The starting design was a 74-residue minibinder that laid its second and third helices against a mostly helical face of the chaperone modulatory protein CbpM from Cereibacter changlensis.

Target: MMDLYSNDHILTLVPGMTPERLFAFLEARLVIPTVEPTASASIQLFTPLDVARLRFLCELVDDLDLDERTLGVVMALLDKLHAARHDLRCLACAIEAEPPDVRTRIGLALTRLKS

Starting binder: GIKKLFEILIKLYEKFNPDDDMDRDDYTALFLVAYFIIPEPPEDDEIDEEKIEKLLEKFIKKFIKYYEEYEKNQ

The two are predicted to dock like this:
């Protein structure tokens, strides 16, 4: 079951976070929370990965003095890296689940594509 | 130069995350990030390699910590 955290939780869980900084990160789309509607408003909720991302962002600002533009580029590049590595791991797992003859044929095909 | 920056990044990553098998071609994103993190030197200053390595060490440690959380939440 996935835990979800409110804005007030973020202010407690993330060292160096302030309401102003959180608002700036949200406006810059450096973090994209889950938005749940209520009768009269929308509530922003954060996953555990969002919390880790917010901690990382605060550390980059506080320890490396990165400005907002640089943060945007850095996070976009890191998101691409993480997604690519995840996809390769999923593919590797799928190949390992195949019989040896299938794995051999895949290996031969990959050798031809690399040549 | 650029080649030296790439070598520093690989050295630091392997030092702090030796069991991760990120290959040399996968370091491209980390190299580009490092390029954007390193501040431009003032005109009257030369590039200080020790200062750059310290900055990259700080980044690599934070990146590895964040990457571990990313992997847990897949």
């Amino acid at each position: 079951m996935m835990d979800l955290y409110s804005n007030d939780h973020i202010l407690t869980l993330v060292p160096g976070m302030t309401p102003e900084r959180l608002f700036a990160f949200l406006e810059a789309r450096l973090v994209i929370p889950t938005v749940e509607p209520t009768a009269s408003a929308s509530i922003q909720l954060f996953t555990p990965l969002d919390v880790a991302r917010l901690r990382f962002l605060c550390e980059l600002v506080d320890d490396l003095d990165l400005d907002e533009r640089t943060l945007g580029v850095v996070m976009a590049l890191l998101d691409k890296l993480h997604a690519a590595r995840h996809d390769l791991r999923c593919l590797a797992c799928a190949i390992e689940a195949e019989p040896p003859d299938v794995r051999t044929r895949i290996g031969l095909a990959l050798t031809r594509l690399k040549s | 130069g650029i080649k030296k920056l790439f070598e520093i990044l690989i050295k630091l990553y392997e030092k702090f995350n030796p069991d991760d098998d990120m290959d040399r071609d996968d370091y491209t994103a980390l190299f580009l990030v490092a390029y954007f993190i390193i501040p431009e030197p003032p005109e009257d200053d030369e590039i200080d390699e020790e200062k750059i390595e310290k900055l990259l060490e700080k980044f690599i440690k934070k990146f590895i910590k964040y990457y571990e959380e990313y992997e847990k939440n897949q």

Binder helix 2 rested on target Leu66, Val73, Val74, Leu77, Leu78 and Leu81. Helix 3 ran from target Leu64 past Phe56 and His82 to Leu49, with salt bridges to target Glu59, Asp63 and Arg89. All structures and changes in binding here were computed, not measured. Each variant was built on the best design so far, the reference, and compared with it. Swaps are always in the binder.

The variant p.Asp21Phe/p.Tyr70Gln ranked lower than the start. Gln70 kept the tyrosine's neighbours, target Leu49 and His82, and Phe21 gained a backbone hydrogen bond to target Arg85. However, binder Asp20 lost its salt bridge to that arginine, while binder Leu30 and Phe63 left target Leu81 and His82, respectively. Either swap could have been responsible.

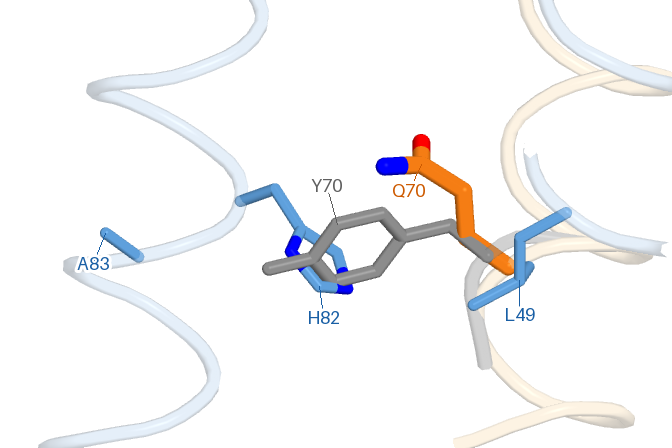
The swap p.Tyr70Gln, old side chain in gray and new in orange, with target Leu49, His82 and Ala83 in blue. In every panel, a dashed line is a polar contact in that particular model; some don't hold up in repeat predictions, and the text doesn't count them.

On its own, p.Asn73Leu gave a predicted gain and became the reference. Near the end of helix 3, asparagine had touched target Leu49, and leucine reached target Pro48 as well. A nonpolar side chain probably suited this greasy patch, enough to outweigh the lost hydrogen bond from binder Tyr66 to target Arg53.

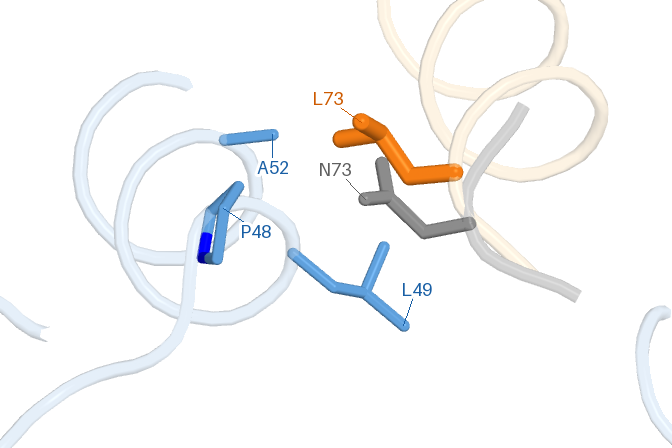
The swap p.Asn73Leu beside target Pro48, Leu49 and Ala52.

With p.Lys62Leu/p.Tyr67Phe came a predicted loss. Leu62 stayed against target Phe56 and Glu59 but gave up the salt bridge to target Asp63. Phe67 still met target His82 and Arg85 but made no hydrogen bond to the arginine. Each swap removed a polar interaction from helix 3, and their costs could not be separated.

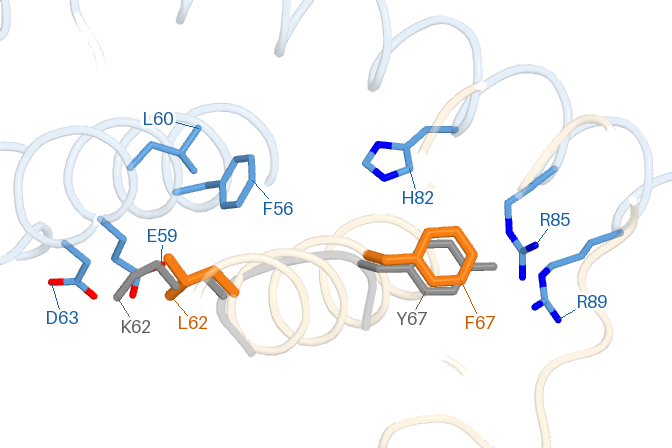
The pair p.Lys62Leu/p.Tyr67Phe with target Phe56, Glu59, Asp63, His82 and Arg85.

The pair p.Pro41Lys/p.Tyr67Thr ranked higher, and both were carried forward. Loop position 41 had no lasting target contact in either form. Thr67 let go of target Arg85 and hydrogen-bonded to target His82, while binder Glu71 picked up a salt bridge to the arginine. This polar rearrangement may have outweighed the packing lost by binder Leu30 and Phe63, though the loop swap could also have contributed.

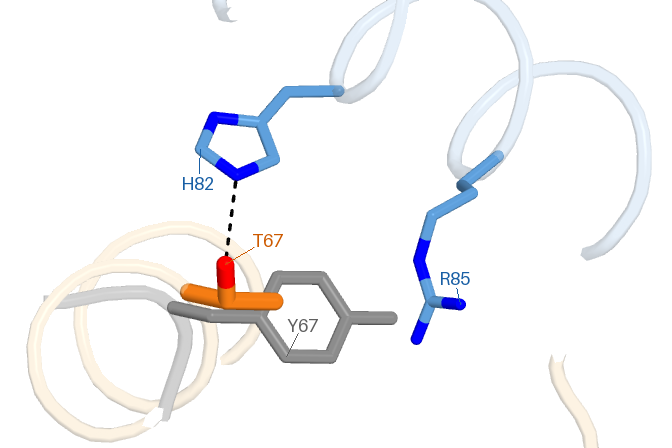
The swap p.Tyr67Thr near target His82 and Arg85.

Combining p.Thr28Lys/p.Tyr70His produced a predicted loss. Position 28 in helix 2 stayed clear of the interface, and His70 touched target Leu49 and His82 as tyrosine had. Elsewhere, binder Val33 slipped off target Leu78. The smaller, more polar ring may have covered its patch less well.

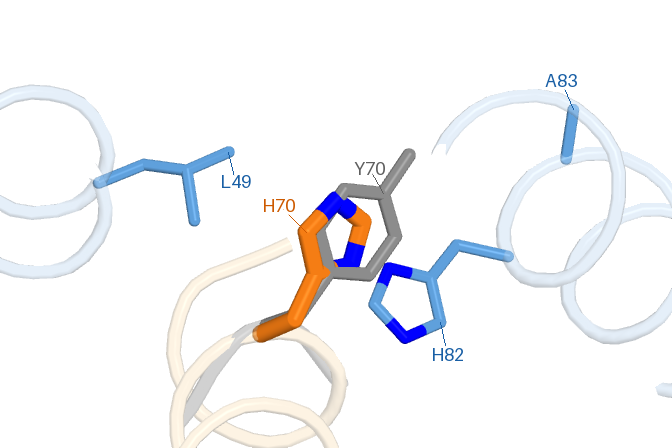
The swap p.Tyr70His among target Leu49, His82 and Ala83.

The variant p.Phe63Ser/p.Leu73Val ranked far lower. Phe63 had covered target Leu78 and Leu81 from the middle of helix 3, whereas serine only grazed target Phe56. Val73 kept target Leu49 but fell short of Pro48. Stripping hydrophobic bulk from two sites was the likely cause, and binder Asp20 and Leu32 lost contacts too.

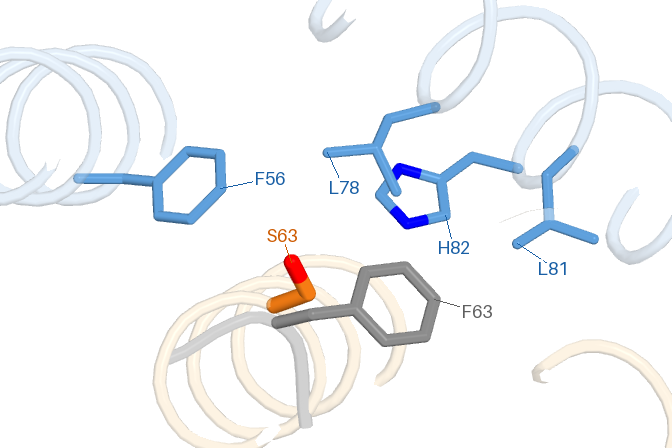
The swap p.Phe63Ser with target Phe56, Leu78, Leu81 and His82.

For p.Val33Phe/p.Lys54Glu, the result was a predicted loss. Val33 had nestled among target Val74, Leu77 and Leu78, yet phenylalanine found no stable contact at all. Position 54 was off the interface before and after, so the simplest reading was that the ring did not fit the valine's space.

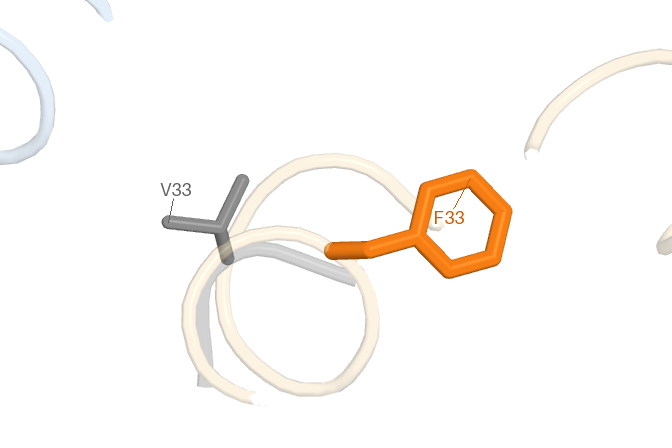
The swap p.Val33Phe, with the old binder overlaid on the new pose and no target residue near enough to draw.

The single swap p.Ile37Tyr brought a large predicted loss. Isoleucine had leaned on Leu66 in a target loop, which tyrosine hardly reached. Binder Val33 also came away from target Val74 and Leu78, and binder Asp20 lost its salt bridge, suggesting that the big ring disturbed the seating of helix 2.

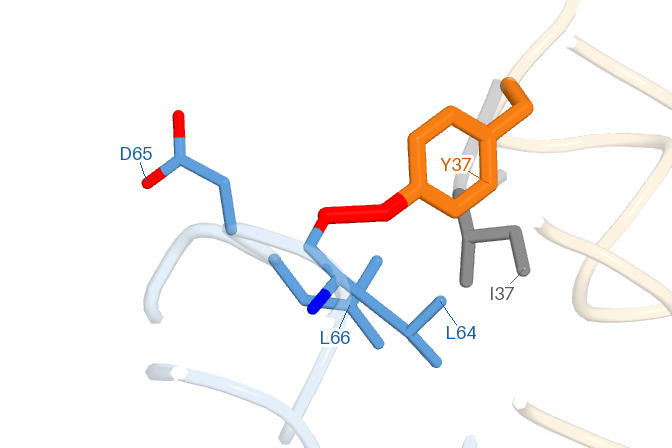
The swap p.Ile37Tyr near target Leu64, Asp65 and Leu66, with the old binder overlaid on the new pose.

With p.Ala29Ile/p.Lys58Leu, the ranking was essentially unchanged, and the reference stood. Ile29 settled against target Leu77 and Leu81, which alanine had only brushed, but binder Leu32 lost its hold on target Leu77, perhaps an even trade. Leu58 simply took over the lysine's contact with target Leu64.

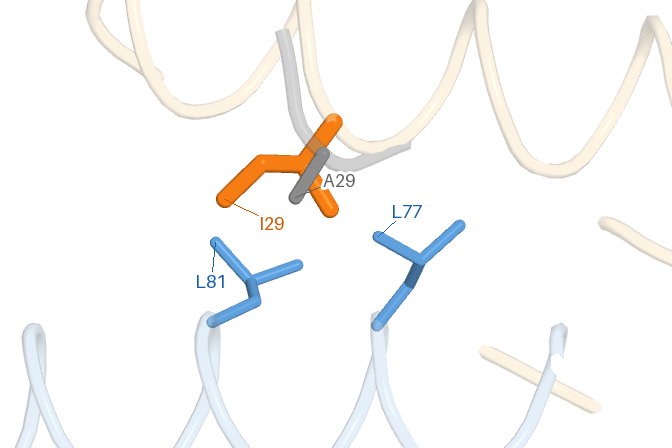
The swap p.Ala29Ile beside target Leu77 and Leu81.

The combination p.Lys58Leu/p.Phe63Val ranked lower. Leu58 again met target Leu64. Val63 kept target Leu78 and added Phe56 but no longer reached Leu81, and the salt bridge from binder Asp20 disappeared. Taken with the serine variant, this pointed to a need for bulk at position 63, although neither swap was tested alone.

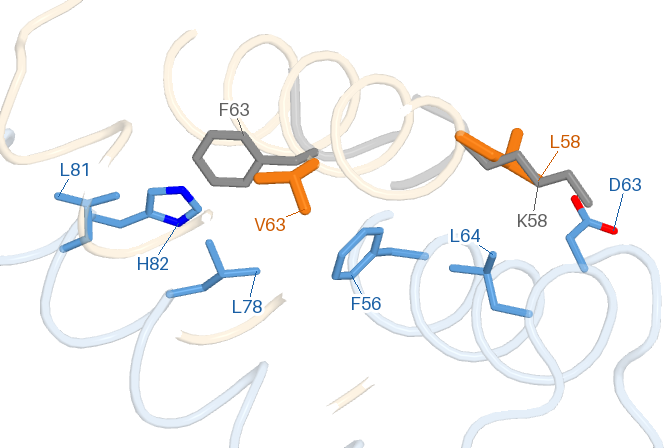
The pair p.Lys58Leu/p.Phe63Val with target Phe56, Leu64, Leu78 and Leu81.

The variant p.Tyr27Phe/p.Ala29Val came out about level and was not kept. Neither aromatic residue at position 27 engaged the target. Val29 made fuller contact with target Leu77 and Leu81 than alanine had, and once more binder Leu32 withdrew from target Leu77.

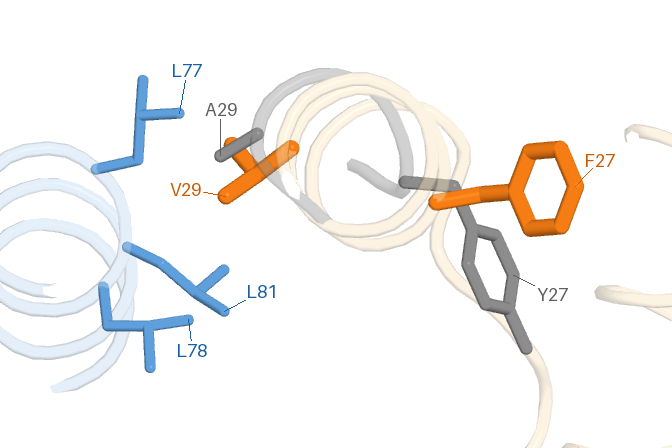
The pair p.Tyr27Phe/p.Ala29Val with target Leu77, Leu78 and Leu81.

Introducing p.Ile37Asn/p.Leu55Phe led to a predicted loss. Asn37 retained target Leu66 and added Thr70, while Phe55 extended from target Leu64 to Leu66. That wider reach came as binder Val33 lost target Leu78. Placing a polar amide against a leucine may also have been costly, since it would shed water without a hydrogen bond in return.

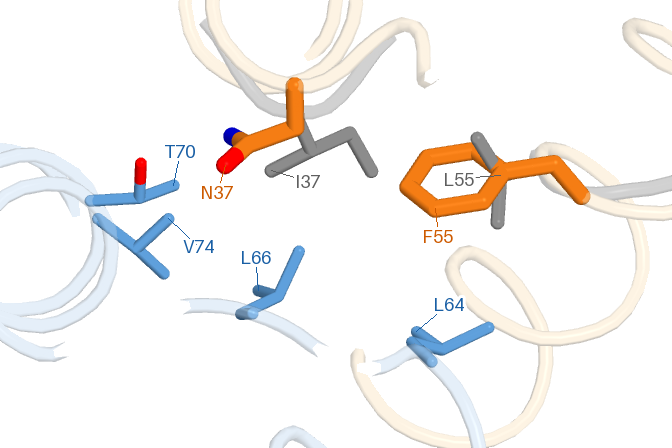
The pair p.Ile37Asn/p.Leu55Phe among target Leu64, Leu66, Thr70 and Val74.

The pair p.Tyr66Glu/p.Glu71Asp ranked far lower. Tyr66 had spanned target Ala52, Arg53, Phe56, Met75 and His82. Glutamate kept only target Phe56 and His82, hydrogen-bonding to the histidine while binder Thr67 lost its own bond there. Asp71 preserved the salt bridges to target Arg85 and Arg89, so replacing a well-surrounded ring with a charge was the likelier problem.

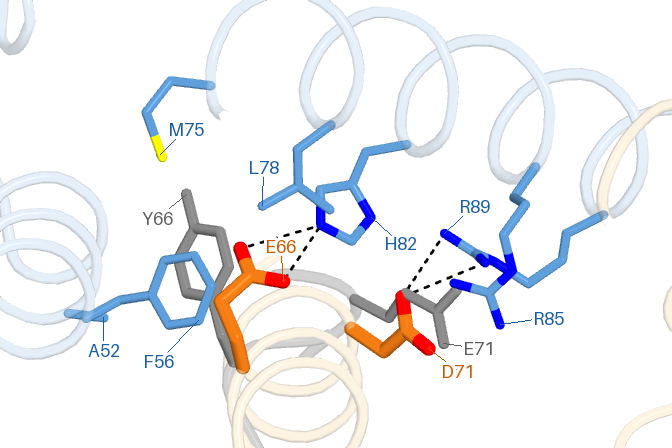
The pair p.Tyr66Glu/p.Glu71Asp with target Ala52, Phe56, Met75, His82, Arg85 and Arg89.

Making p.Met22Phe/p.Leu55Ile left predicted binding much as it was, and the reference stayed. In the loop, Met22 had touched target Leu81 and Arg85, and phenylalanine kept just the arginine. Ile55 only skimmed target Leu64, where leucine had rested. These contacts seemed to tolerate some thinning.

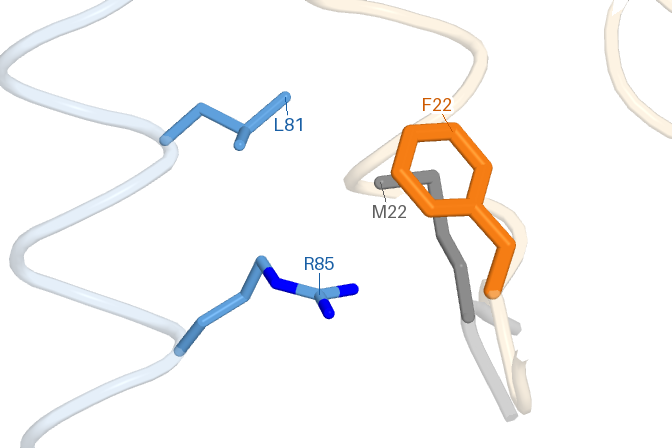
The swap p.Met22Phe near target Leu81 and Arg85.

By itself, p.Lys62Ile made no appreciable difference to the ranking and was not adopted. Isoleucine lost the salt bridge to target Asp63, kept target Phe56 and Glu59, and added Leu60. Binder Phe59 also reached target Leu78, and binder Glu69 paired with target Arg55. The lysine's bridge therefore looked replaceable when other contacts compensated.

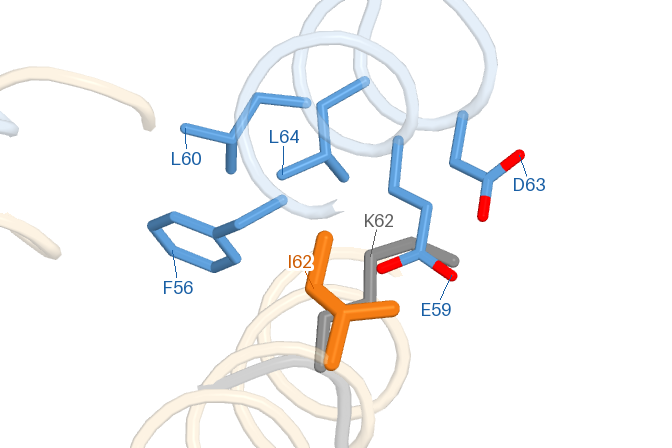
The swap p.Lys62Ile among target Phe56, Glu59, Leu60, Asp63 and Leu64.

The variant p.Thr28Lys/p.Ala29Ile showed a predicted gain and became the reference. Ile29 again filled in against target Leu77 and Leu81, but this time binder Leu32 held its contact, and binder Phe59 gained target Leu78. Lys28, like the threonine, had no regular partner on the target. Each swap had appeared in another pairing without a gain, so the combination may have mattered, though the contacts did not reveal what lysine contributed.

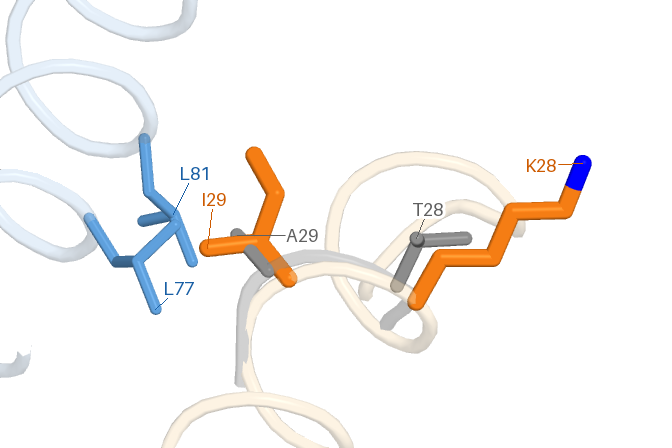
The pair p.Thr28Lys/p.Ala29Ile with target Leu77 and Leu81.

With p.Asp45Glu/p.Tyr70His, the design ranked lower. Loop position 45 remained out of contact, and His70 kept target Leu49 and His82. Binder Phe59 lost target Leu78, although binder Glu69 and Gln74 gained polar contacts. Histidine had now fared poorly alongside two different noncontacting swaps, which suggested a preference for tyrosine.

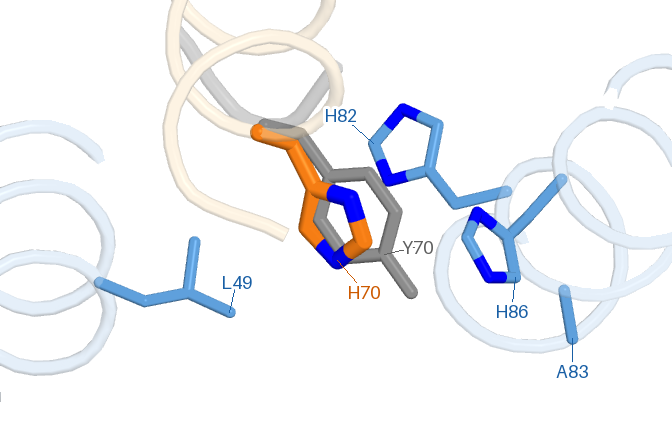
The swap p.Tyr70His beside target Leu49, His82, Ala83 and His86.

The pair p.Leu55Gln/p.Thr67Gln gave a predicted loss. Gln55 still lay on target Leu64, now as a polar neighbour. Gln67 made only glancing contact with target His82 and Arg85 and lacked the threonine's hydrogen bond, and binder Glu71 lost its bridge to that arginine. Undoing this polar arrangement plausibly contributed.

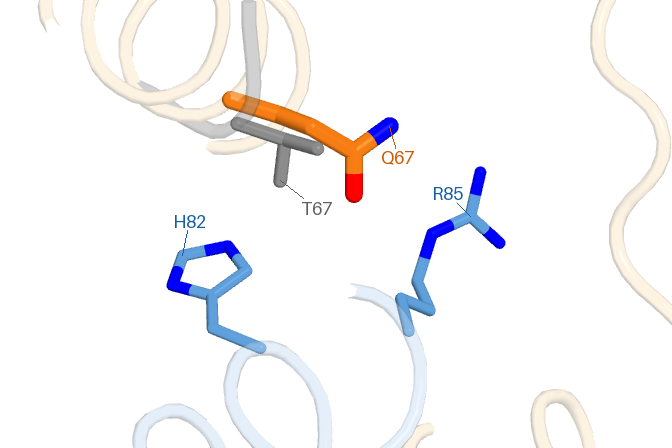
The swap p.Thr67Gln near target His82 and Arg85.

The best design overall carried p.Thr28Lys/p.Ala29Ile/p.Pro41Lys/p.Tyr67Thr/p.Asn73Leu. It ranked far higher than the start, and its interface was predicted with confidence.

Final binder: GIKKLFEILIKLYEKFNPDDDMDRDDYKILFLVAYFIIPEKPEDDEIDEEKIEKLLEKFIKKFIKYTEEYEKLQ

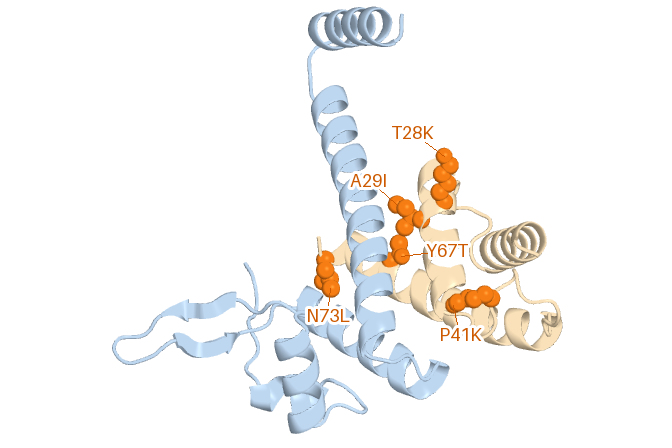
The whole final complex, with the target in pale blue, the binder in pale orange and side chains that differ from the start as orange spheres.

Against CbpM, the predictions favored branched aliphatic side chains on binder helix 2: Ile29 on target Leu77 and Leu81, Val33 on target Val74, Leu77 and Leu78, and Ile37 on target Leu66 and Val74. The gain with Ile29 appeared only alongside binder Lys28. On helix 3 they favored aromatics, with Phe63 over target Leu78 and Leu81, Tyr66 between target Phe56, Met75 and His82, and Tyr70 on target Leu49 and His82, though that evidence came from paired swaps. Binder Leu73, covering target Pro48 and Leu49, was the one improvement isolated by a single swap.

On the polar side, the models preferred a short hydrogen-bonding residue, binder Thr67, at target His82, with binder Asp20, Asp26 and Glu71 facing target Arg85 or Arg89. Binder positions 22, 27, 58 and 62 each accepted a nonpolar swap in at least one variant. The predictions argued against large rings at binder positions 33 and 37 and, less directly, against small residues at 63, a negative charge at 66, glutamine or histidine at 70, and amides at 37, 55 or 67.